Engineer: The target is the fructose-specific phosphotransferase system IIA component from Halobacteroidaceae.

Target sequence: MKLSNLLTFNLIKVGLEGDNKEKVLEEMVDLFEKDGRISSKEEFYHKILEREAAGTTGMGRGVAIPHGKSEVVKELSFAMGISKKGVDFDSRDNRPVQIFFMIADFAGQSSGYLNLLSQISTLIRKEEFRKEILKVENKDEVIDIIKKYEQ

Starting binder sequence: MREKIRRMRELIRAAAEARTPGEVRRAVLAFIEVLRALAREHPGHREWFEKAEELLLVFLGDGNPGDRGMNVSYSIKVMEEALMEAEWIAQ

Predicted complex (target, then binder):
């Protein structure tokens, strides 16, 4: 499974506008609703906040992987958001988060989330990947960079 | 199940509060033993717990000092997900 095959154009937002944790999470959830991935924005947003309250998903080095498991999710998918200014996200290294991978996980038994996390972690460990992502100006550049590094 | 859930919480806390790589490693290895027990005891969830173990072993094996903080964060995230899976099984 390649990340570039899962990431649709509508699930990418370059220039996240939210200036705090709750607003940026809601902005990201909106991408899933607009792309028809979830049947209830409000219910999925609640699951995201619930998961975040159990422990930050700010992984360090300016990256967060917020996620939630919900019956309103139609199938496993993920969205990418970029905030060039960064958002205070209670990251484990106390740095603002600039790159968001939000994962929508469907209810049920599946290791699909863990497989997706593995692939995302491979990319975000590469400093070059993070630096290139922060320079993008449009969605096409995001997809191209993912294709370059997902090998 | 209750005792394993309590143990998982202890180990997550130990990893989060660890001050040395050795302390993180010990907590994660102990957590992997709990995952192995859960996989044996819950065959319908075996693949899930085995994948979680696989990821934790990958993060433990990464010796890059520049990535150490991120590997700890990923390990804790996987451990938290496994705790939630176990809690879901128990309800």
């Amino acid at each position: 499974m390649k990340l570039s095959n899962l990431l649709t154009f509508n699930l990418i937002k370059v220039g996240l506008e939210g200036d705090n944790k709750e607003k940026v999470l809601e902005e990201m959830v909106d991408l899933f609703e607009k792309d028809g991935r979830i049947s209830s924005k409000e219910e999925f947003y609640h699951k995201i906040l619930e998961r975040e309250a159990a422990g930050t998903t700010g992984m360090g080095r300016g990256v967060a992987i917020p996620h939630g498991k919900s019956e309103v999710v139609k199938e496993l998918s993920f969205a990418m958001g970029i905030s060039k200014k960064g958002v205070d996200f209670d990251s484990r290294d106390n740095r603002p988060v600039q790159i968001f991978f939000m994962i929508a996980d469907f209810a049920g038994q599946s290791s699909g989330y863990l497989n997706l996390l593995s692939q995302i972690s491979t990319l975000i460990r590469k400093e070059e990947f993070r630096k290139e992502i922060l320079k993008v100006e449009n969605k096409d550049e995001v997809i191209d960079i993912i294709k370059k590094y997902e090998q | 199940m209750r005792e394993k859930i309590r143990r998982m919480r202890e180990l997550i806390r130990a990893a989060a509060e660890a001050r040395t790589p050795g302390e993180v490693r010990r907590a994660v290895l102990a957590f992997i033993e709990v995952l192995r027990a859960l996989a044996r005891e819950h065959p319908g969830h075996r693949e899930w717990f085995e994948k979680a173990e696989e990821l934790l072993l990958v993060f433990l094996g990464d010796g890059n000092p520049g990535d150490r903080g991120m590997n700890v964060s990923y390990s804790i995230k996987v451990m938290e997900e496994a705790l939630m899976e176990a809690e879901w099984i128990a309800q």

Analyst: Every structure described here, and every gain, loss or lack of change, is a computed estimate rather than a measurement.

Engineer: The first trial is Lys51Ile, in the binder's third helix. The lysine lies against target Ser111, Leu114 and Asn115 and hydrogen-bonds to that asparagine. What happens?

Analyst: Predicted affinity falls sharply, so the starting design remains the current lead. No reliable bound arrangement emerges, leaving no contacts to interpret. Isoleucine branches next to the backbone, which may suit this helical site poorly.

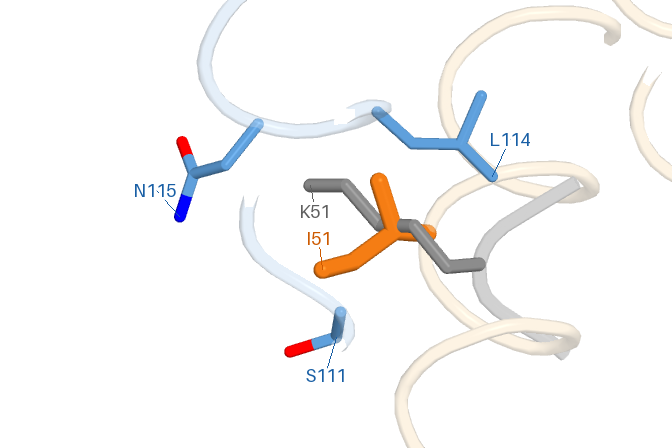
Binder edit Lys51Ile beside target Ser111, Leu114 and Asn115, with the old side chain gray, the new one orange and target residues blue. Only one of the repeated predictions is pictured each time, with dashes for its possible hydrogen bonds; the text counts only contacts that most of the models share.

Engineer: In the binder's fourth helix, Tyr74 rests on target Met59, Leu117, Ser121 and Ile124. How does Tyr74Ser fare?

Analyst: It is expected to hurt, and the binder's placement becomes uncertain. Serine is probably too small and polar to cover this largely hydrophobic patch.

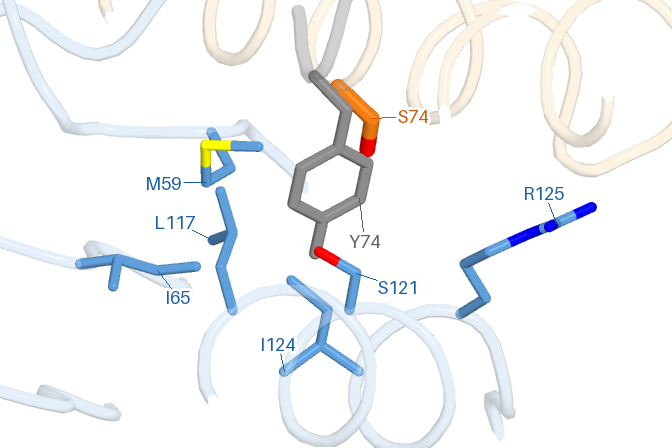
Tyr74Ser among target Met59, Leu117, Ser121 and Ile124.

Engineer: What about Leu55Gln? This third-helix leucine of the binder contacts target Leu114 and Ser118.

Analyst: Predicted binding is reduced. There is no dependable model of the complex, but a polar amide is plausibly a poorer partner for target Leu114 than a nonpolar side chain.

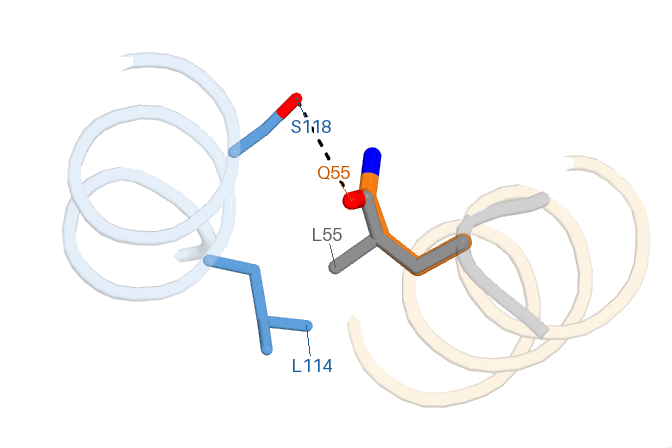
Leu55Gln with target Leu114 and Ser118.

Engineer: Further along that helix, binder Phe59 leans on target Arg125. What does Phe59Tyr do?

Analyst: Predicted binding is essentially unchanged, and the edit is not kept. The tyrosine hydrogen-bonds to target Ser121 in place of the arginine contact, while binder Lys77 loses its hydrogen bond to target Tyr113. The gain and losses may cancel.

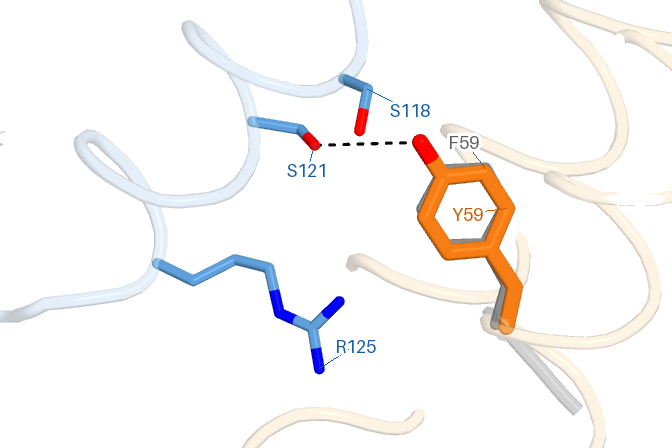
Phe59Tyr near target Ser118, Ser121 and Arg125.

Engineer: Binder Asp67, early in the fourth helix, only grazes target Arg125. What comes of Asp67Trp?

Analyst: It is predicted to be tolerated, without displacing the current lead. Tryptophan finds no lasting contact with the target, and binder Lys51 slips off target Ser111. The large ring seems to have nothing to settle against.

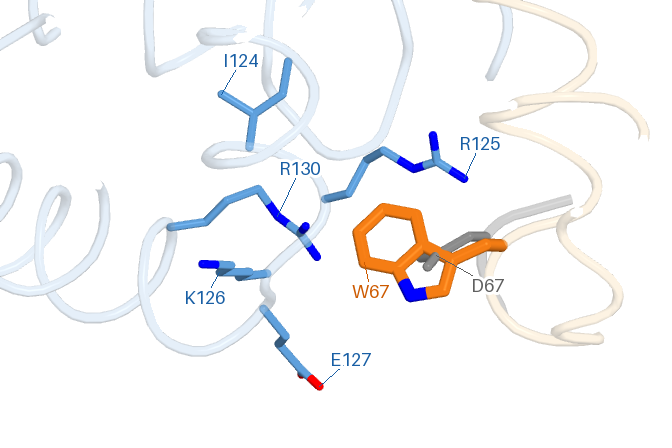
Asp67Trp with target Ile124, Arg125, Glu127 and Arg130.

Engineer: And Asp67Asn, replacing that same aspartate at the fringe of target Arg125?

Analyst: Predicted affinity is higher, and this becomes the current lead. The asparagine still only brushes the arginine, and binder Lys51 again loses target Ser111, so the contacts do not explain the gain. Removing the charge is unlikely to be the whole answer, since tryptophan removes it too.

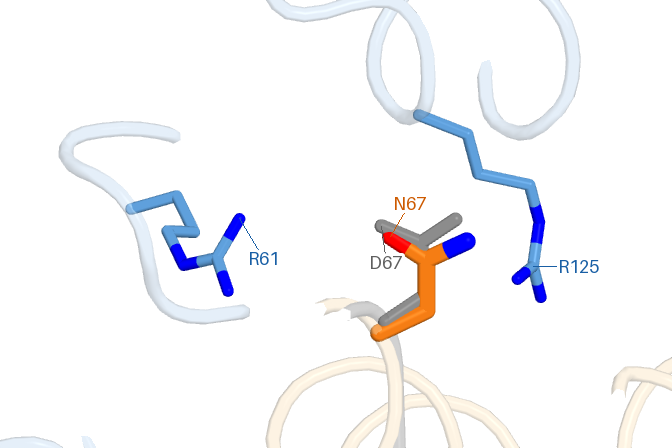
Asp67Asn with target Arg61 and Arg125.

Engineer: Binder Glu81, in the fourth helix, forms a salt bridge with target Arg51, hydrogen-bonds to target His67, and sits against that histidine and target Tyr113. What is the effect of Glu81Asp?

Analyst: Predicted affinity rises greatly, so the edit joins Asp67Asn in the current lead. Aspartate keeps the salt bridge, the histidine hydrogen bond and the tyrosine contact. It stops packing against target His67 but adds a hydrogen bond to target Tyr113. Being one carbon shorter probably places the same charge more favorably among these polar partners.

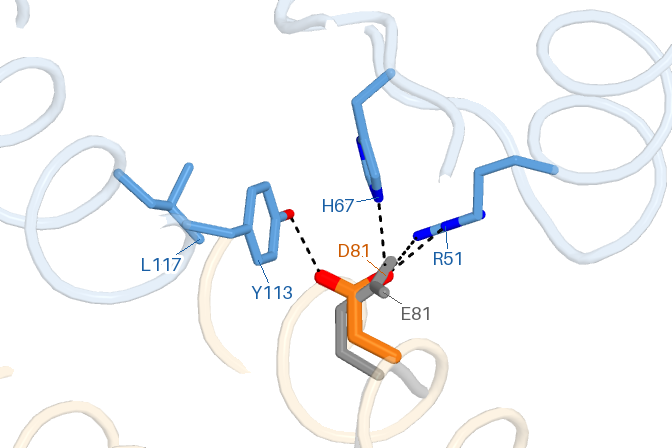
Glu81Asp among target Arg51, His67 and Tyr113.

Engineer: In the same binder helix, Ile76 touches target Arg92. Does Ile76Met change anything?

Analyst: Predicted affinity stays about level, and isoleucine is retained. Methionine touches the same arginine, suggesting that either nonpolar side chain can supply this contact.

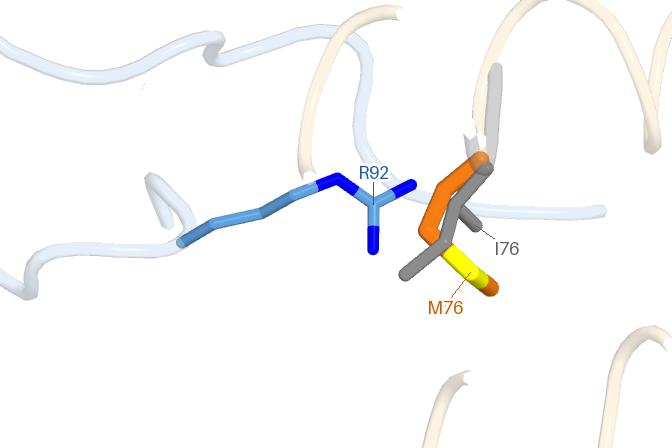
Ile76Met beside target Arg92.

Engineer: Binder Asp81 now pairs with target Arg51 and hydrogen-bonds to target His67 and Tyr113. How does Asp81Trp compare?

Analyst: It is predicted to be severely damaging, so aspartate stays. The binder can no longer be placed with confidence. Tryptophan cannot form the salt bridge, and its bulk probably crowds a site that suits a short acid.

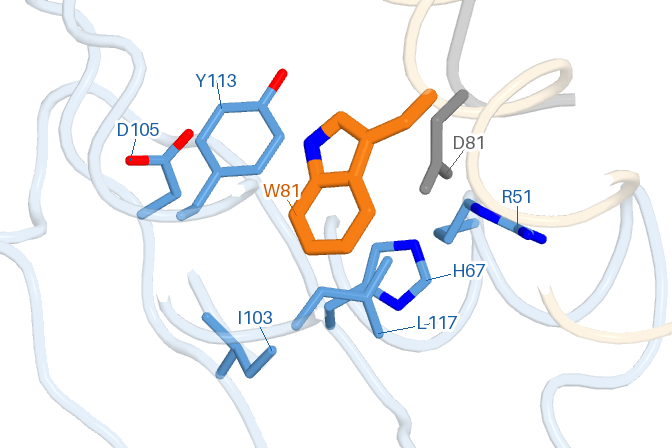
Asp81Trp with target Arg51, His67, Tyr113 and Leu117.

Engineer: One helical turn away, binder Lys77 lies along target Met59, Ile65 and Leu117. It hydrogen-bonds to the target's Ile65 backbone, His67 and Tyr113, but sits near the like charge of target Arg51. What about Lys77Trp?

Analyst: Predicted affinity is far lower, and the edit is dropped. Tryptophan removes the charge repulsion, keeps the packing and both side-chain hydrogen bonds, and also presses on target Thr57 and His67. However, the bond to the target's Ile65 backbone disappears. Lysine's slender chain and charged tip may fit here in a way that extra packing cannot replace.

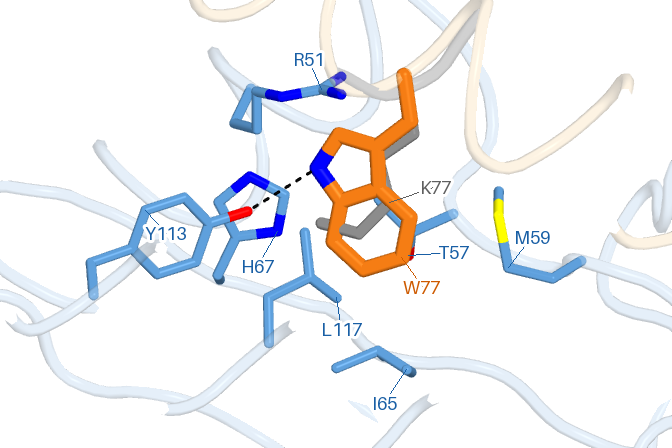
Lys77Trp among target Thr57, Met59, Ile65, His67 and Tyr113.

Engineer: Back in the third helix, binder Trp48 covers target Leu114. What follows from Trp48Leu?

Analyst: That is expected to hurt a great deal, so tryptophan remains. Leucine hardly reaches target Ser110 and Leu114. Binder Lys77 also gains contact with target Thr57 while losing target Leu117 and its hydrogen bond to the target's Ile65 backbone. The large ring may both bury hydrophobic surface and help seat the rest of the interface.

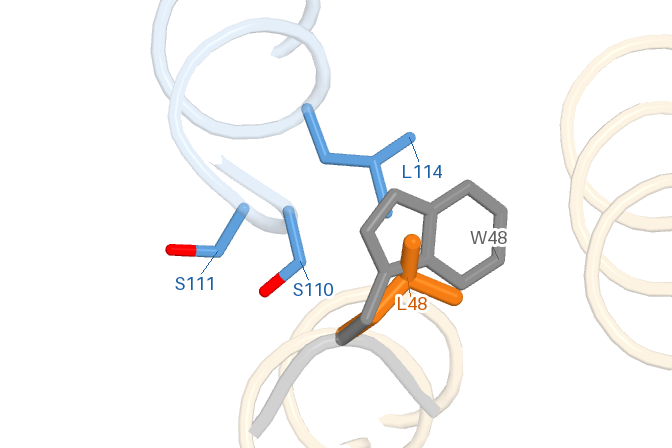
Trp48Leu near target Ser110, Ser111 and Leu114.

Engineer: In the current lead, Tyr74 contacts target Met59, Ile65, Leu117, Ser121 and Ile124. How does Tyr74Leu fare?

Analyst: Predicted binding is greatly improved, and the current lead becomes Asp67Asn/Tyr74Leu/Glu81Asp. Leucine nestles against target Met59, Ser121 and Arg125. Elsewhere, the backbone of binder Ala16 hydrogen-bonds to target Arg92, binder Phe59 reaches target Ser121, and binder Asn67 bonds to the backbone of target Arg125. Hydrogen bonds from binder Asn71 to target Arg125 and from binder Asp81 to target His67 are lost. A compact hydrophobic side chain may let its neighbors settle closer while supplying the nonpolar surface that serine lacks.

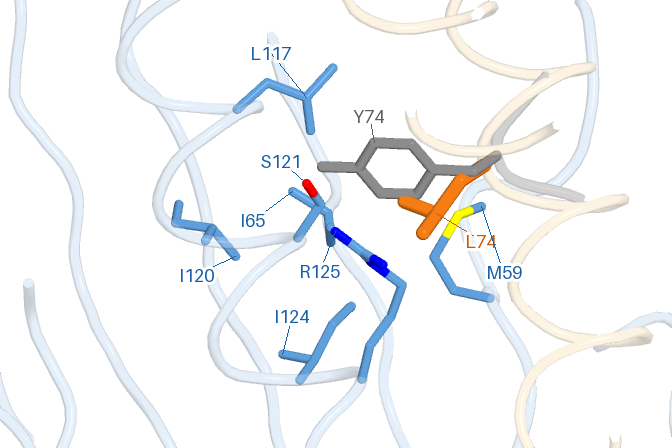
Tyr74Leu among target Met59, Leu117, Ser121, Ile124 and Arg125.

Engineer: Binder Lys51 now touches target Leu114 and Asn115, still hydrogen-bonding to the latter. What does Lys51Met do?

Analyst: It is predicted to be tolerated, with no advantage, so lysine stays. Methionine lies against target Ser111, Leu114 and Asn115 without the hydrogen bond, which suggests that the bond and the charge are dispensable in this design.

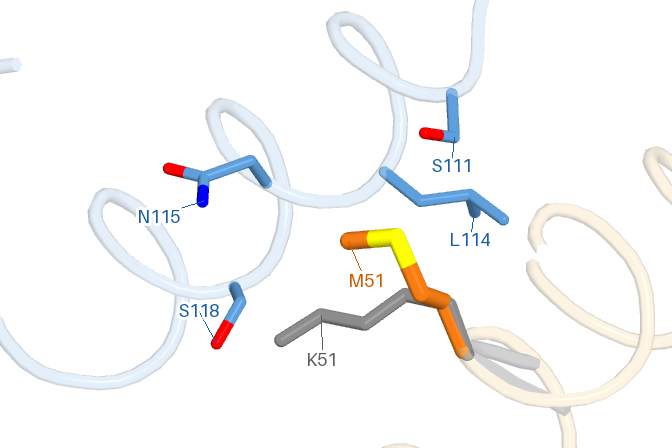
Lys51Met with target Ser111, Leu114 and Asn115.

Engineer: And Leu55Met, where the binder's leucine meets target Leu114 and Ser118?

Analyst: Predicted affinity hardly moves, and the current lead stands. Methionine keeps both contacts and adds target Leu117, but binder Lys51 loses its bond to target Asn115 and binder Met70 leaves target Met59. Set beside the glutamine result, this suggests that nonpolar character matters more here than exact shape.

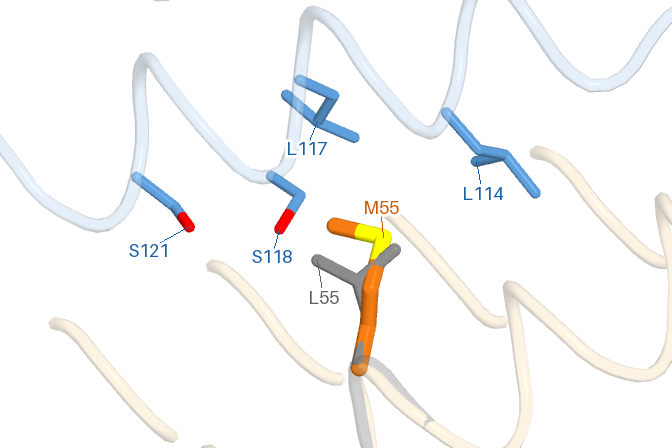
Leu55Met near target Leu114, Leu117 and Ser118.

Engineer: What if Lys51Leu replaces the binder lysine that rests on target Leu114 and bonds to target Asn115?

Analyst: Predicted binding is about the same, and the edit is not carried forward. Leucine contacts only target Leu114, and binder Met70 loses target Met59. Leucine branches farther from the backbone than isoleucine, which could explain their different outcomes, although the isoleucine trial uses the starting design.

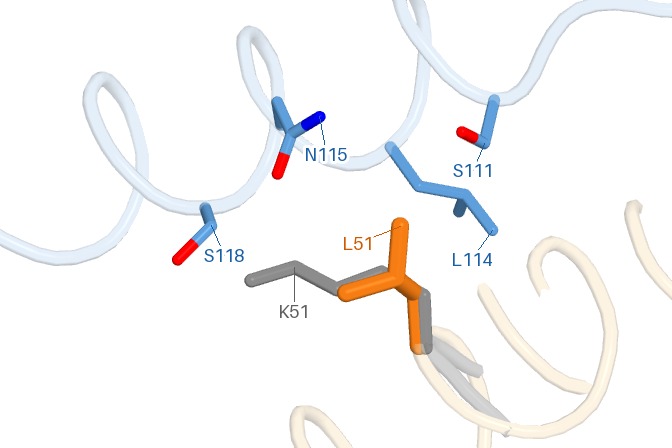
Lys51Leu beside target Ser111, Leu114 and Asn115.

Engineer: Binder Gly66, at the start of the fourth helix, hydrogen-bonds through its backbone to target Arg61. What happens with Gly66Asp?

Analyst: The predicted effect is neutral, so glycine is retained. The backbone bond persists, and the new carboxylate lies near the like charge of target Glu127. The useful interaction probably does not depend on the side chain.

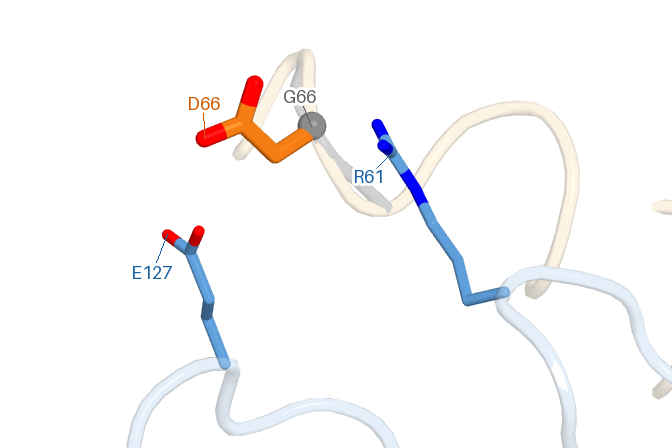
Gly66Asp with target Arg61 and Glu127.

Engineer: Binder Val58, in the third helix, makes only glancing contact with target Arg125. How about Val58Ile?

Analyst: It leaves predicted affinity roughly unchanged and is not adopted. Isoleucine likewise just skims the arginine, while binder Met70 loses contact with target Met59. The position seems too peripheral for an extra carbon to matter.

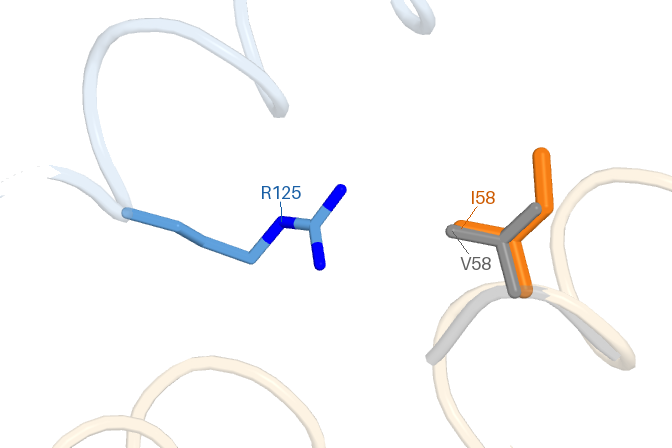
Val58Ile beside target Arg125.

Engineer: Which design comes out best overall?

Analyst: Asp67Asn/Tyr74Leu/Glu81Asp, with a confidently modelled interface and much higher predicted affinity than the start.

Its sequence: MREKIRRMRELIRAAAEARTPGEVRRAVLAFIEVLRALAREHPGHREWFEKAEELLLVFLGDGNPGNRGMNVSLSIKVMEDALMEAEWIAQ

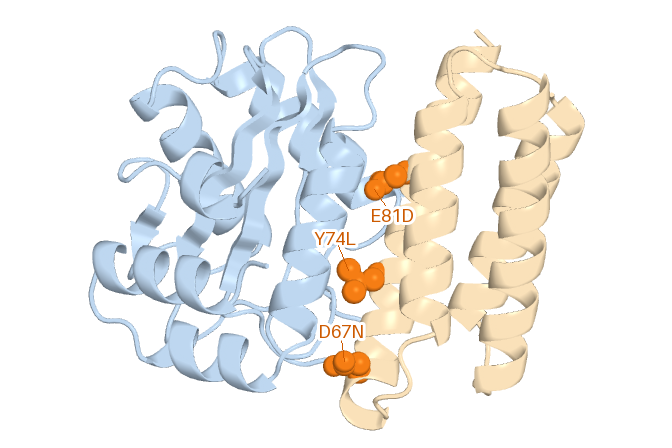
The whole final complex, with the target pale blue, the binder pale orange and the side chains of Asp67Asn/Tyr74Leu/Glu81Asp as orange spheres.

Engineer: What does this target want from a binder?

Analyst: The predictions favor a fourth helix with closely fitted side chains. These are a short acid at binder position 81 for target Arg51 and Tyr113, a lysine at 77 reaching the target's Ile65 backbone, and a compact hydrophobic residue at 74 against target Met59 and Ser121. Asparagine is favored at binder position 67, beside target Arg125. Binder Asp62, Glu80 and Glu85 form modelled salt bridges with target Arg125, Arg51 and Lys69 respectively, though no trial tests them.

On the binder's third helix, the predictions favor covering target Leu114 with a large ring at 48 and leucine or methionine at 55. Binder position 51 accepts lysine, methionine or leucine, and the edits tried at 58, 59, 66 and 76 make little difference.

In the binder, they argue against tryptophan at 77 or 81, shrinking 48 to leucine, serine at 74, glutamine at 55 and, at least in the starting design, isoleucine at 51. The largest predicted gains come from smaller side chains that keep the chemistry their site needs.